Recognition of an Spx/MgsR family regulator by a helical minibinder

The target is a bacterial RNA polymerase-binding regulatory protein of the Spx/MgsR family. Its binding site is formed from loops and adjoining helices, where small polar residues lie among lysines and arginines.

Target sequence: MIVYYEYPSCSTCKKATKFLTDNGIEVKTINIKDNPPSKEELRQFIEKSGMPIKKFFNTSGQLYRDQKVKEQLETADFETALDILATSGMMMKRPILVTESNVINGFKAEQWEKELL

Starting sequence of the 67-residue binder: NLRARVDELEDEAADPSNEIDYLRDMLALVPPGSRRARGIQSFINELKARRARLLRAIRAIKAIMAQ

Folding the sequences together gives this model.
Amino acid sequence: MIVYYEYPSCSTCKKATKFLTDNGIEVKTINIKDNPPSKEELRQFIEKSGMPIKKFFNTSGQLYRDQKVKEQLETADFETALDILATSGMMMKRPILVTESNVINGFKAEQWEKELL
Amino acid sequence: NLRARVDELEDEAADPSNEIDYLRDMLALVPPGSRRARGIQSFINELKARRARLLRAIRAIKAIMAQ
């Protein structure tokens, strides 16, 4: 089962959704604001992706700015960073694609082609 | 490498665009002209300026690559 976290109004997510639909890729679509991944799911996603936790943050987000997350992350260990990330779905960079073998975020057509096609 | 730099900037520019889209949804839920509405609009304007700077940088690098 491929799982796809998105916020539907976002243009990047609209492009990703169109890519999935145009290529006939069946996914479980989840609204990241309403049903964000849990802290333990995020831990698994980060490990599966091989990416540093900082790549999962919505650094342009109002929450990220208002809570001074950039400054907090300068000294945070992984568990503290994970707690901050899990605060809200709007703290997380979107979309997130979870396949059997990988987790990727953001939408780049070439990357998604390699992963799904 | 200039192509790699453009790719990074394009990925970076997607983030403020996505947040602007979300904030417009939030703006529609608050009374027009309220303190909350003005705060949301102010942050939208900040994100638009950040995006514009990224797009200008992308255009400049692409112009160099085309020479």

Initially, binder helix 1 places N18, D21 and D25 along the target segment from Y7 to T12, E19 between target N58, Q62 and R94, and Y22 against target Y7, K33 and M90. Helix 2 faces the target stretch from S60 to R65. All structures described here, and all gains, losses and ties, come from computation rather than measurement. Each design is compared with the parent sequence, the best one up to that point.

1. F43L has a large predicted consequence for complex formation: a loss. In the parent sequence, this helix 2 phenylalanine rests against target G61, Q62 and R65, whereas the leucine variant cannot be placed reliably on the target. Leucine is also hydrophobic, so the flat shape of the ring may be what this surface requires. F43 stays.

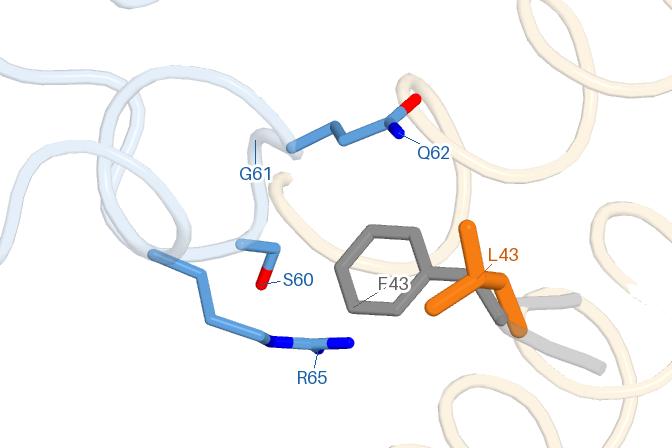
F43L beside target G61, Q62 and R65, with the old side chain in gray, the new one in orange and target residues in blue. The close-ups each come from a single predicted structure, whose polar contacts are dashed; a bond that most other predictions lack is treated as absent in the text.

2. Carrying N18G, R36K and E46D, the binder forms an interaction predicted to be far weaker than that of the parent sequence. Before mutation, N18 hydrogen-bonds to target T12 and, through its backbone, to R94. On helix 2, R36 grazes target Q62 and E46 forms a salt bridge with R65. The variant has no dependable binding mode, and the loss cannot be assigned to any one mutation. None is kept.

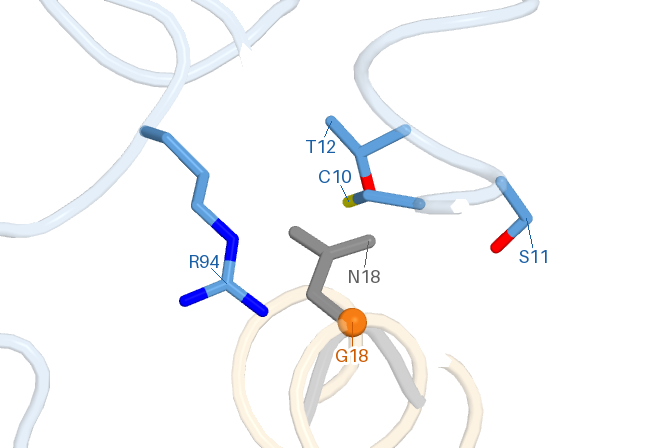
N18G with target C10, S11, T12 and R94.

3. The D11G variant's modelled binding roughly parallels that of the parent sequence. Removing this helix 1 side chain ends its contact with target K108, and binder P16 also loses contact with target S60. Both interactions appear dispensable in this setting, but with nothing gained, D11 remains.

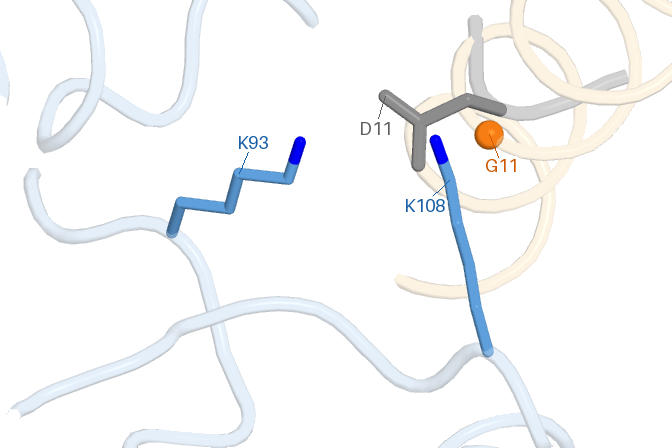
D11G with target K93 and K108.

4. A14N yields a binder that is predicted to be tighter. The helix 1 alanine only brushes target T12, and asparagine extends that light contact to F107. A polar amide may suit this rim of the site, although such slight contacts do not explain the gain. A14N enters the parent sequence.

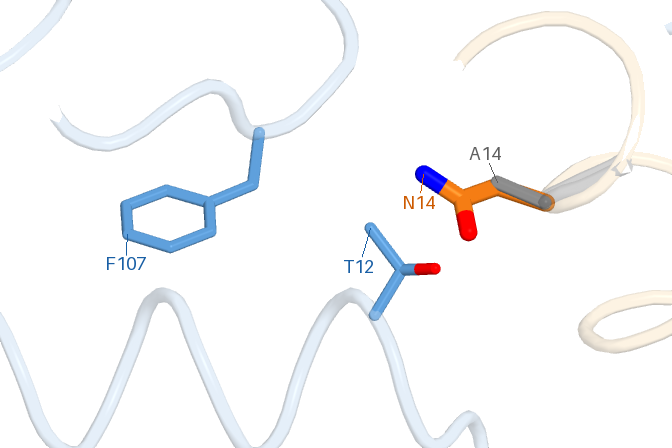
A14N near target T12 and F107.

5. I40Y makes essentially no difference to computed complex formation. The helix 2 isoleucine has no persistent contact with the target, while the longer tyrosine reaches target Q62. An added contact need not improve an interface, and this one is not carried forward.

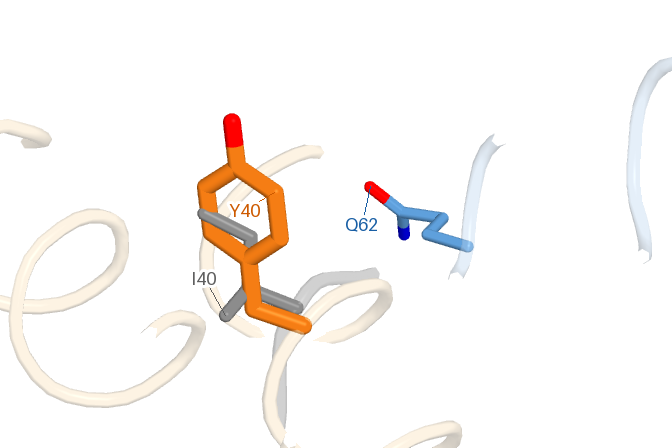
I40Y with target Q62.

6. With N14H, F43W and E46R, the binder's predicted interaction is far weaker than that of the parent sequence. H14 settles against target T12 and F107 and hydrogen-bonds to the F107 backbone, while binder D11, D15 and N18 gain hydrogen bonds too. On helix 2, however, W43 retains target R65 but loses G61 and Q62, and R46 puts a positive charge beside R65 where there was a salt bridge. Repulsion and poorer packing plausibly outweigh the new bonds, though their effects cannot be separated. The design is set aside.

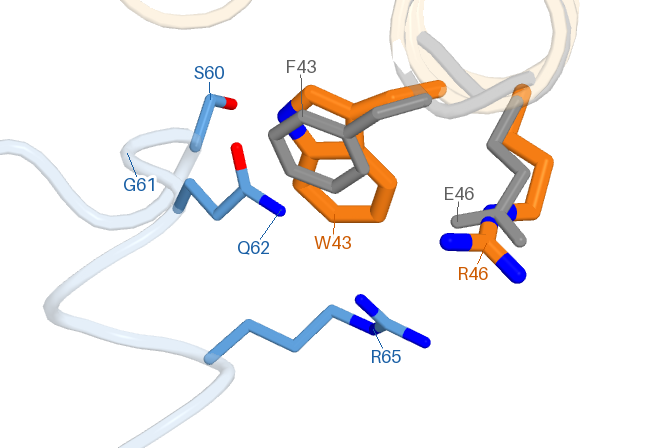
F43W and E46R with target G61, Q62 and R65.

7. In predicted binding, the N18K variant greatly underperforms the parent sequence. The helix 1 asparagine lies against target C10 and hydrogen-bonds to both the backbone and side chain of T12. With lysine, no credible complex emerges. A short amide suits the exposed backbone at the start of a target helix, whereas a long cation probably fits poorly there, especially near target R94. N18 is retained.

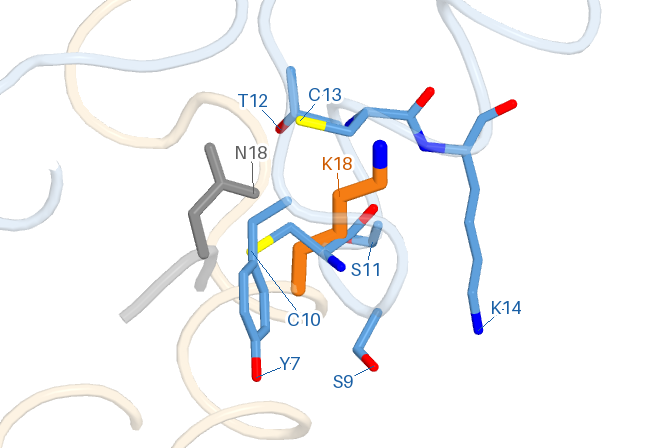
N18K, laid onto the earlier design's pose, with target C10, S11, T12 and their neighbours.

8. E12T, P16A and I61T, applied together, yield a tighter binder in the model. On helix 1, the new threonine at position 12 lightly meets target S60, and A16 replaces proline's packing against S60 with a backbone hydrogen bond. Position 61, on helix 2, has no lasting target contact before or after. Elsewhere, binder D15 gains packing with target K93 and N18 bonds to the R94 backbone, while R50 loses its bond to S60. Removing proline frees a backbone NH and may let the helix settle, but no mutation can be credited alone. All three join the parent sequence.

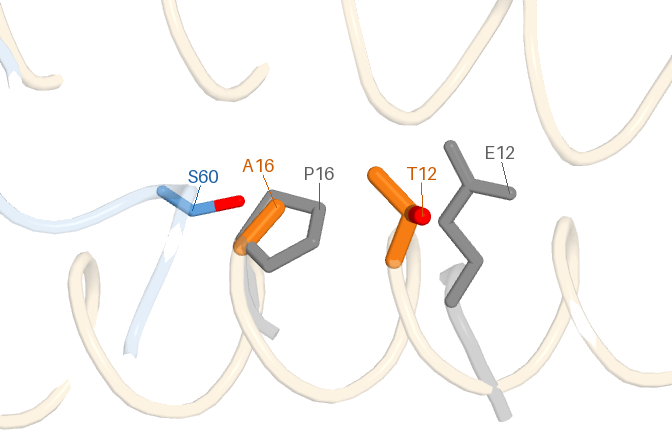
P16A and E12T around target S60.

9. A16V brings a predicted gain in complex formation. The backbone hydrogen bond from this helix 1 position to target S60 gives way to a glancing contact, but binder L23 now meets target Q62 and R50 recovers its bond to S60. The benefit may therefore come from a small change in how the whole binder sits. V16 is carried forward.

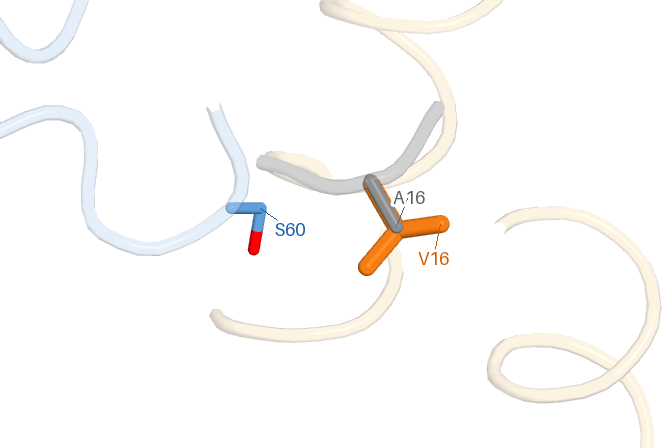
A16V beside target S60.

10. Carrying D25Q, the binder is expected to interact far more weakly than the parent sequence does. The helix 1 aspartate lies against target Y7 and hydrogen-bonds to Y7 and S9. Glutamine preserves the Y7 interactions but loses S9, and the parent's contact between binder M26 and target K33 also disappears. A short, charged carboxylate seems better suited to bridging these hydroxyl-bearing residues than a longer, neutral amide. D25 stays.

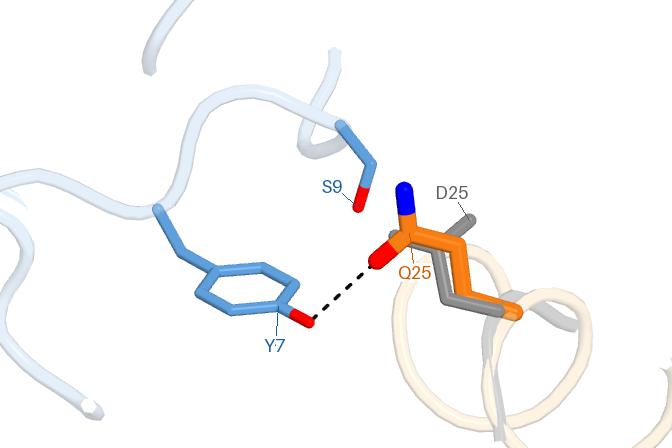
D25Q with target Y7 and S9.

11. The D21F variant's computed binding falls short of the parent sequence's. On helix 1, D21 contacts target C10 and hydrogen-bonds to the backbone and side chain of S11. Phenylalanine spreads across S9, C10 and S11 but makes none of those bonds. A carboxylate is a natural partner for the amino end of a helix, and packing apparently cannot replace it. The mutation is dropped.

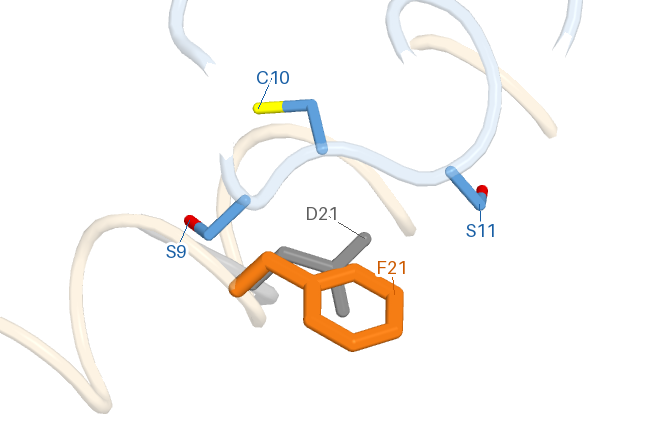
D21F with target S9, C10 and S11.

12. F43V yields a binder predicted to be looser. Valine keeps contact with target Q62 but no longer reaches G61 or R65. Helix 1 is affected as well: E19 loses its salt bridge to target R94, and L23 and M26 lose target Q62 and K33, respectively. The phenyl ring, which is retained, may thus help to position both helices.

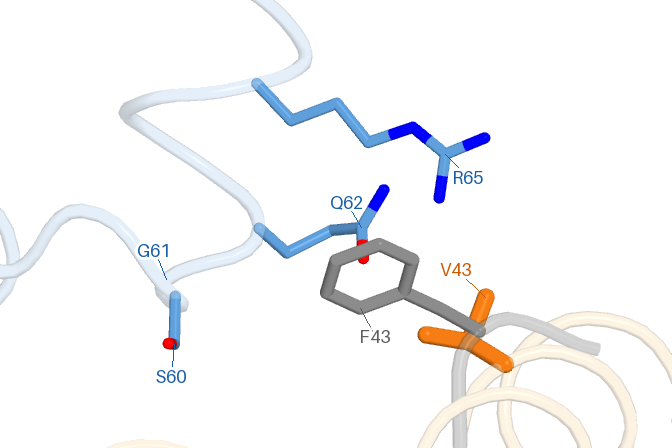
F43V with target G61, Q62 and R65.

13. R50H leaves predicted complex formation about the same. The helix 2 arginine hydrogen-bonds to target S60, whereas histidine finds no regular partner. A bond made by a long, flexible side chain may offer little advantage over bonding to water. The parent sequence is unchanged.

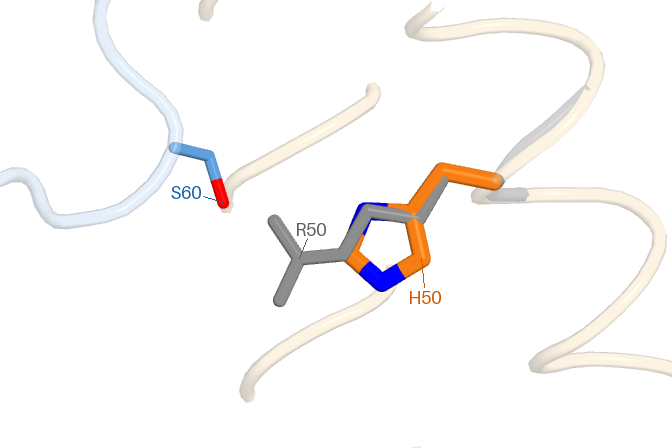
R50H with target S60.

14. With N14T, N18S and E19R, the modelled interaction is far weaker than that of the parent sequence. In the parent, E19 lies against target S60 and G61, hydrogen-bonds to N58 and the Q62 backbone, and pairs with R94. Nearby on helix 1, N18 bonds to target T12 and N14 skims T12 and F107. The variant's placement is too uncertain to interpret. Charge reversal beside R94 is a likely cause, but losing either asparagine could contribute. None of the mutations is adopted.

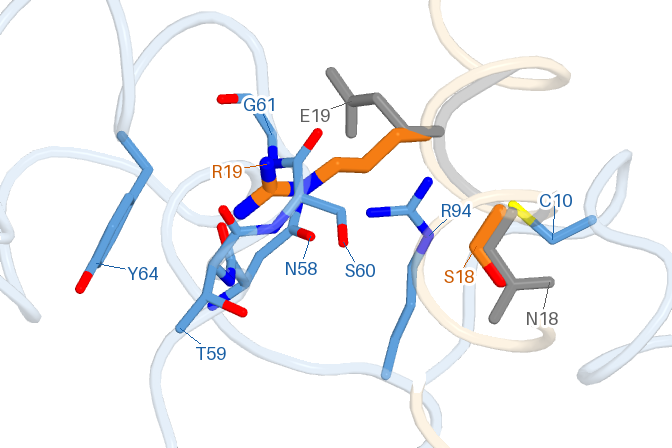
E19R and N18S, laid onto the earlier design's pose, with target C10, N58, S60 and R94.

15. The variant with D11K, E19L and F43Y is predicted to underperform the parent sequence by a wide margin. By now binder D11 forms a salt bridge with target K93, so the helix 1 mutations remove the acidic partners of adjacent basic residues, K93 and R94. Tyrosine adds a hydroxyl to the ring facing target G61, Q62 and R65. No well-defined complex results, so lost charge complementarity is only a possible explanation. The parent sequence stands.

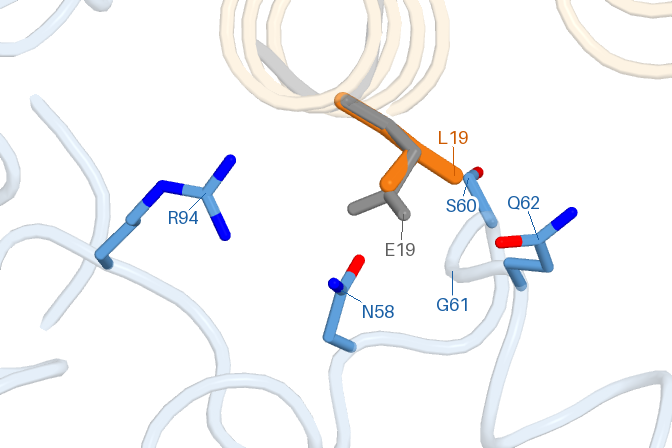
E19L, laid onto the earlier design's pose, with target N58, Q62 and R94.

16. F43T yields a looser binder by prediction. The small, polar threonine only grazes target Q62, giving up the ring's contacts with G61 and R65, and binder E19 again loses its salt bridge to target R94. As with valine, reduced packing on helix 2 seems to unsettle helix 1. F43 is kept.

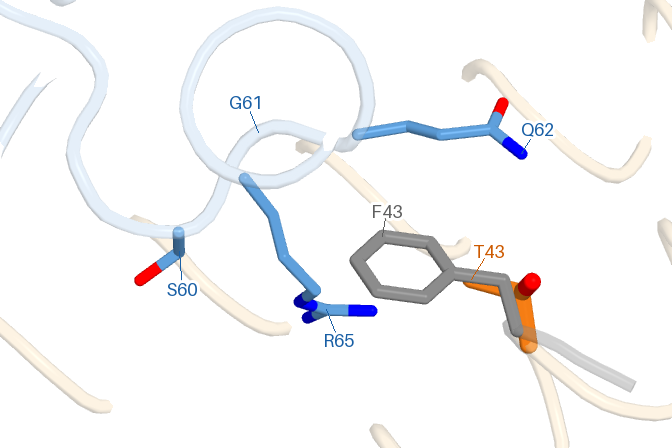
F43T with target G61, Q62 and R65.

17. D25F causes a large computed loss in complex formation. The ring cannot reproduce aspartate's hydrogen bonds to target Y7 and S9 and makes only marginal contact with Y7, while binder M26 again loses target K33. Together with D25Q, this suggests a need for compact, acidic chemistry even beside an aromatic target residue. D25 remains.

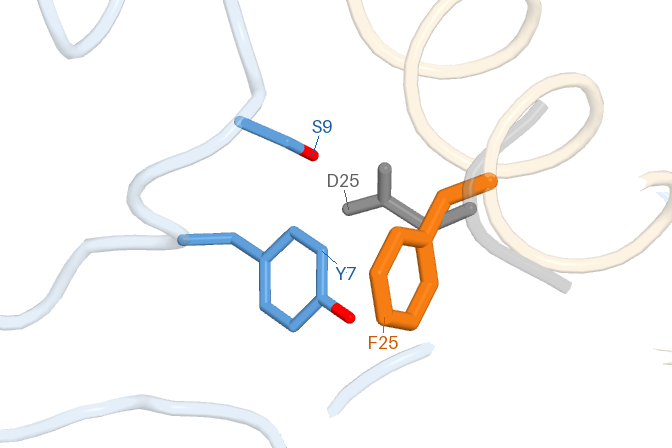
D25F with target Y7 and S9.

18. Carrying N14A, G39Q and F43K, the binder forms a far weaker predicted interaction than the parent sequence. A14 undoes an earlier favorable mutation and gives up the light contact with target F107, while Q39, on helix 2, loses glycine's faint contact with target Q62. K43 meets Q62 and forms a salt bridge with target D66, but binder R50 now lies near the like charge of target R65. The links from binder E19, L23 and M26 to target R94, Q62 and K33 vanish, as with F43V, which implicates loss of the ring without isolating it. The design is discarded.

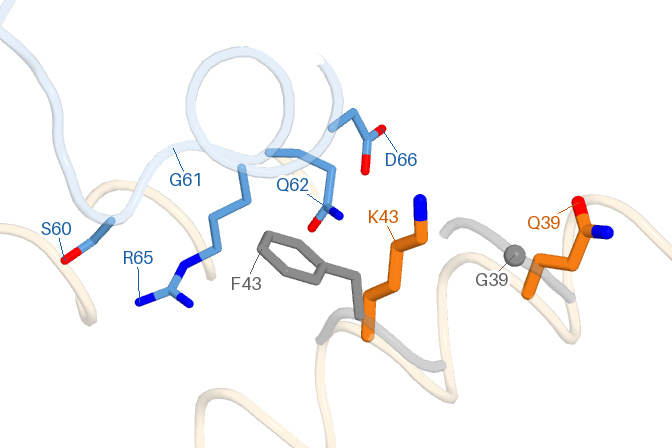
F43K and G39Q with target Q62, R65 and D66.

The best sequence overall is design 9, which differs from the start by E12T, A14N, P16V and I61T. It is predicted to bind far better than the starting design, and its interface is modelled with confidence.

Final sequence: NLRARVDELEDTANDVSNEIDYLRDMLALVPPGSRRARGIQSFINELKARRARLLRAIRATKAIMAQ

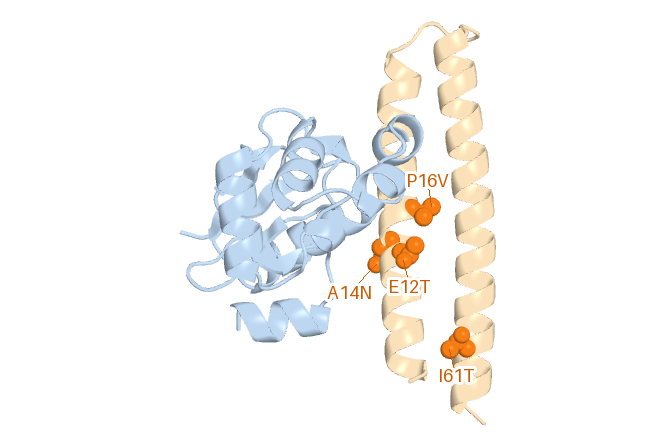
The whole final complex, with the target in pale blue, the binder in pale orange and side chains that differ from the start as orange spheres.

The predictions favor a binder whose first helix presents precisely fitted polar groups: asparagine at 18 for target T12, aspartate at 21 for target S11, and aspartate at 25 for target Y7 and S9. On the second helix they favor phenylalanine at 43, across target G61, Q62 and R65. Every design that replaces it fares worse, and because leucine does more harm than valine or threonine, size and hydrophobicity alone do not account for the preference.

Glutamates at binder positions 19 and 46 complement target R94 and R65, although they are mutated only in combination with other residues. Binder D15, Y22, L23 and M26 also contact the target, but their importance is untested. Positions 11, 40 and 50 tolerate the single mutations tried, and the predicted gains come with changes outside the main anchors, including asparagine at 14 and valine at 16.

The models disfavor lysine at 18, aromatic rings in place of the hydrogen-bonding aspartates, and even glutamine at 25. Less directly, they argue against placing positive charge opposite target R65, K93 and R94.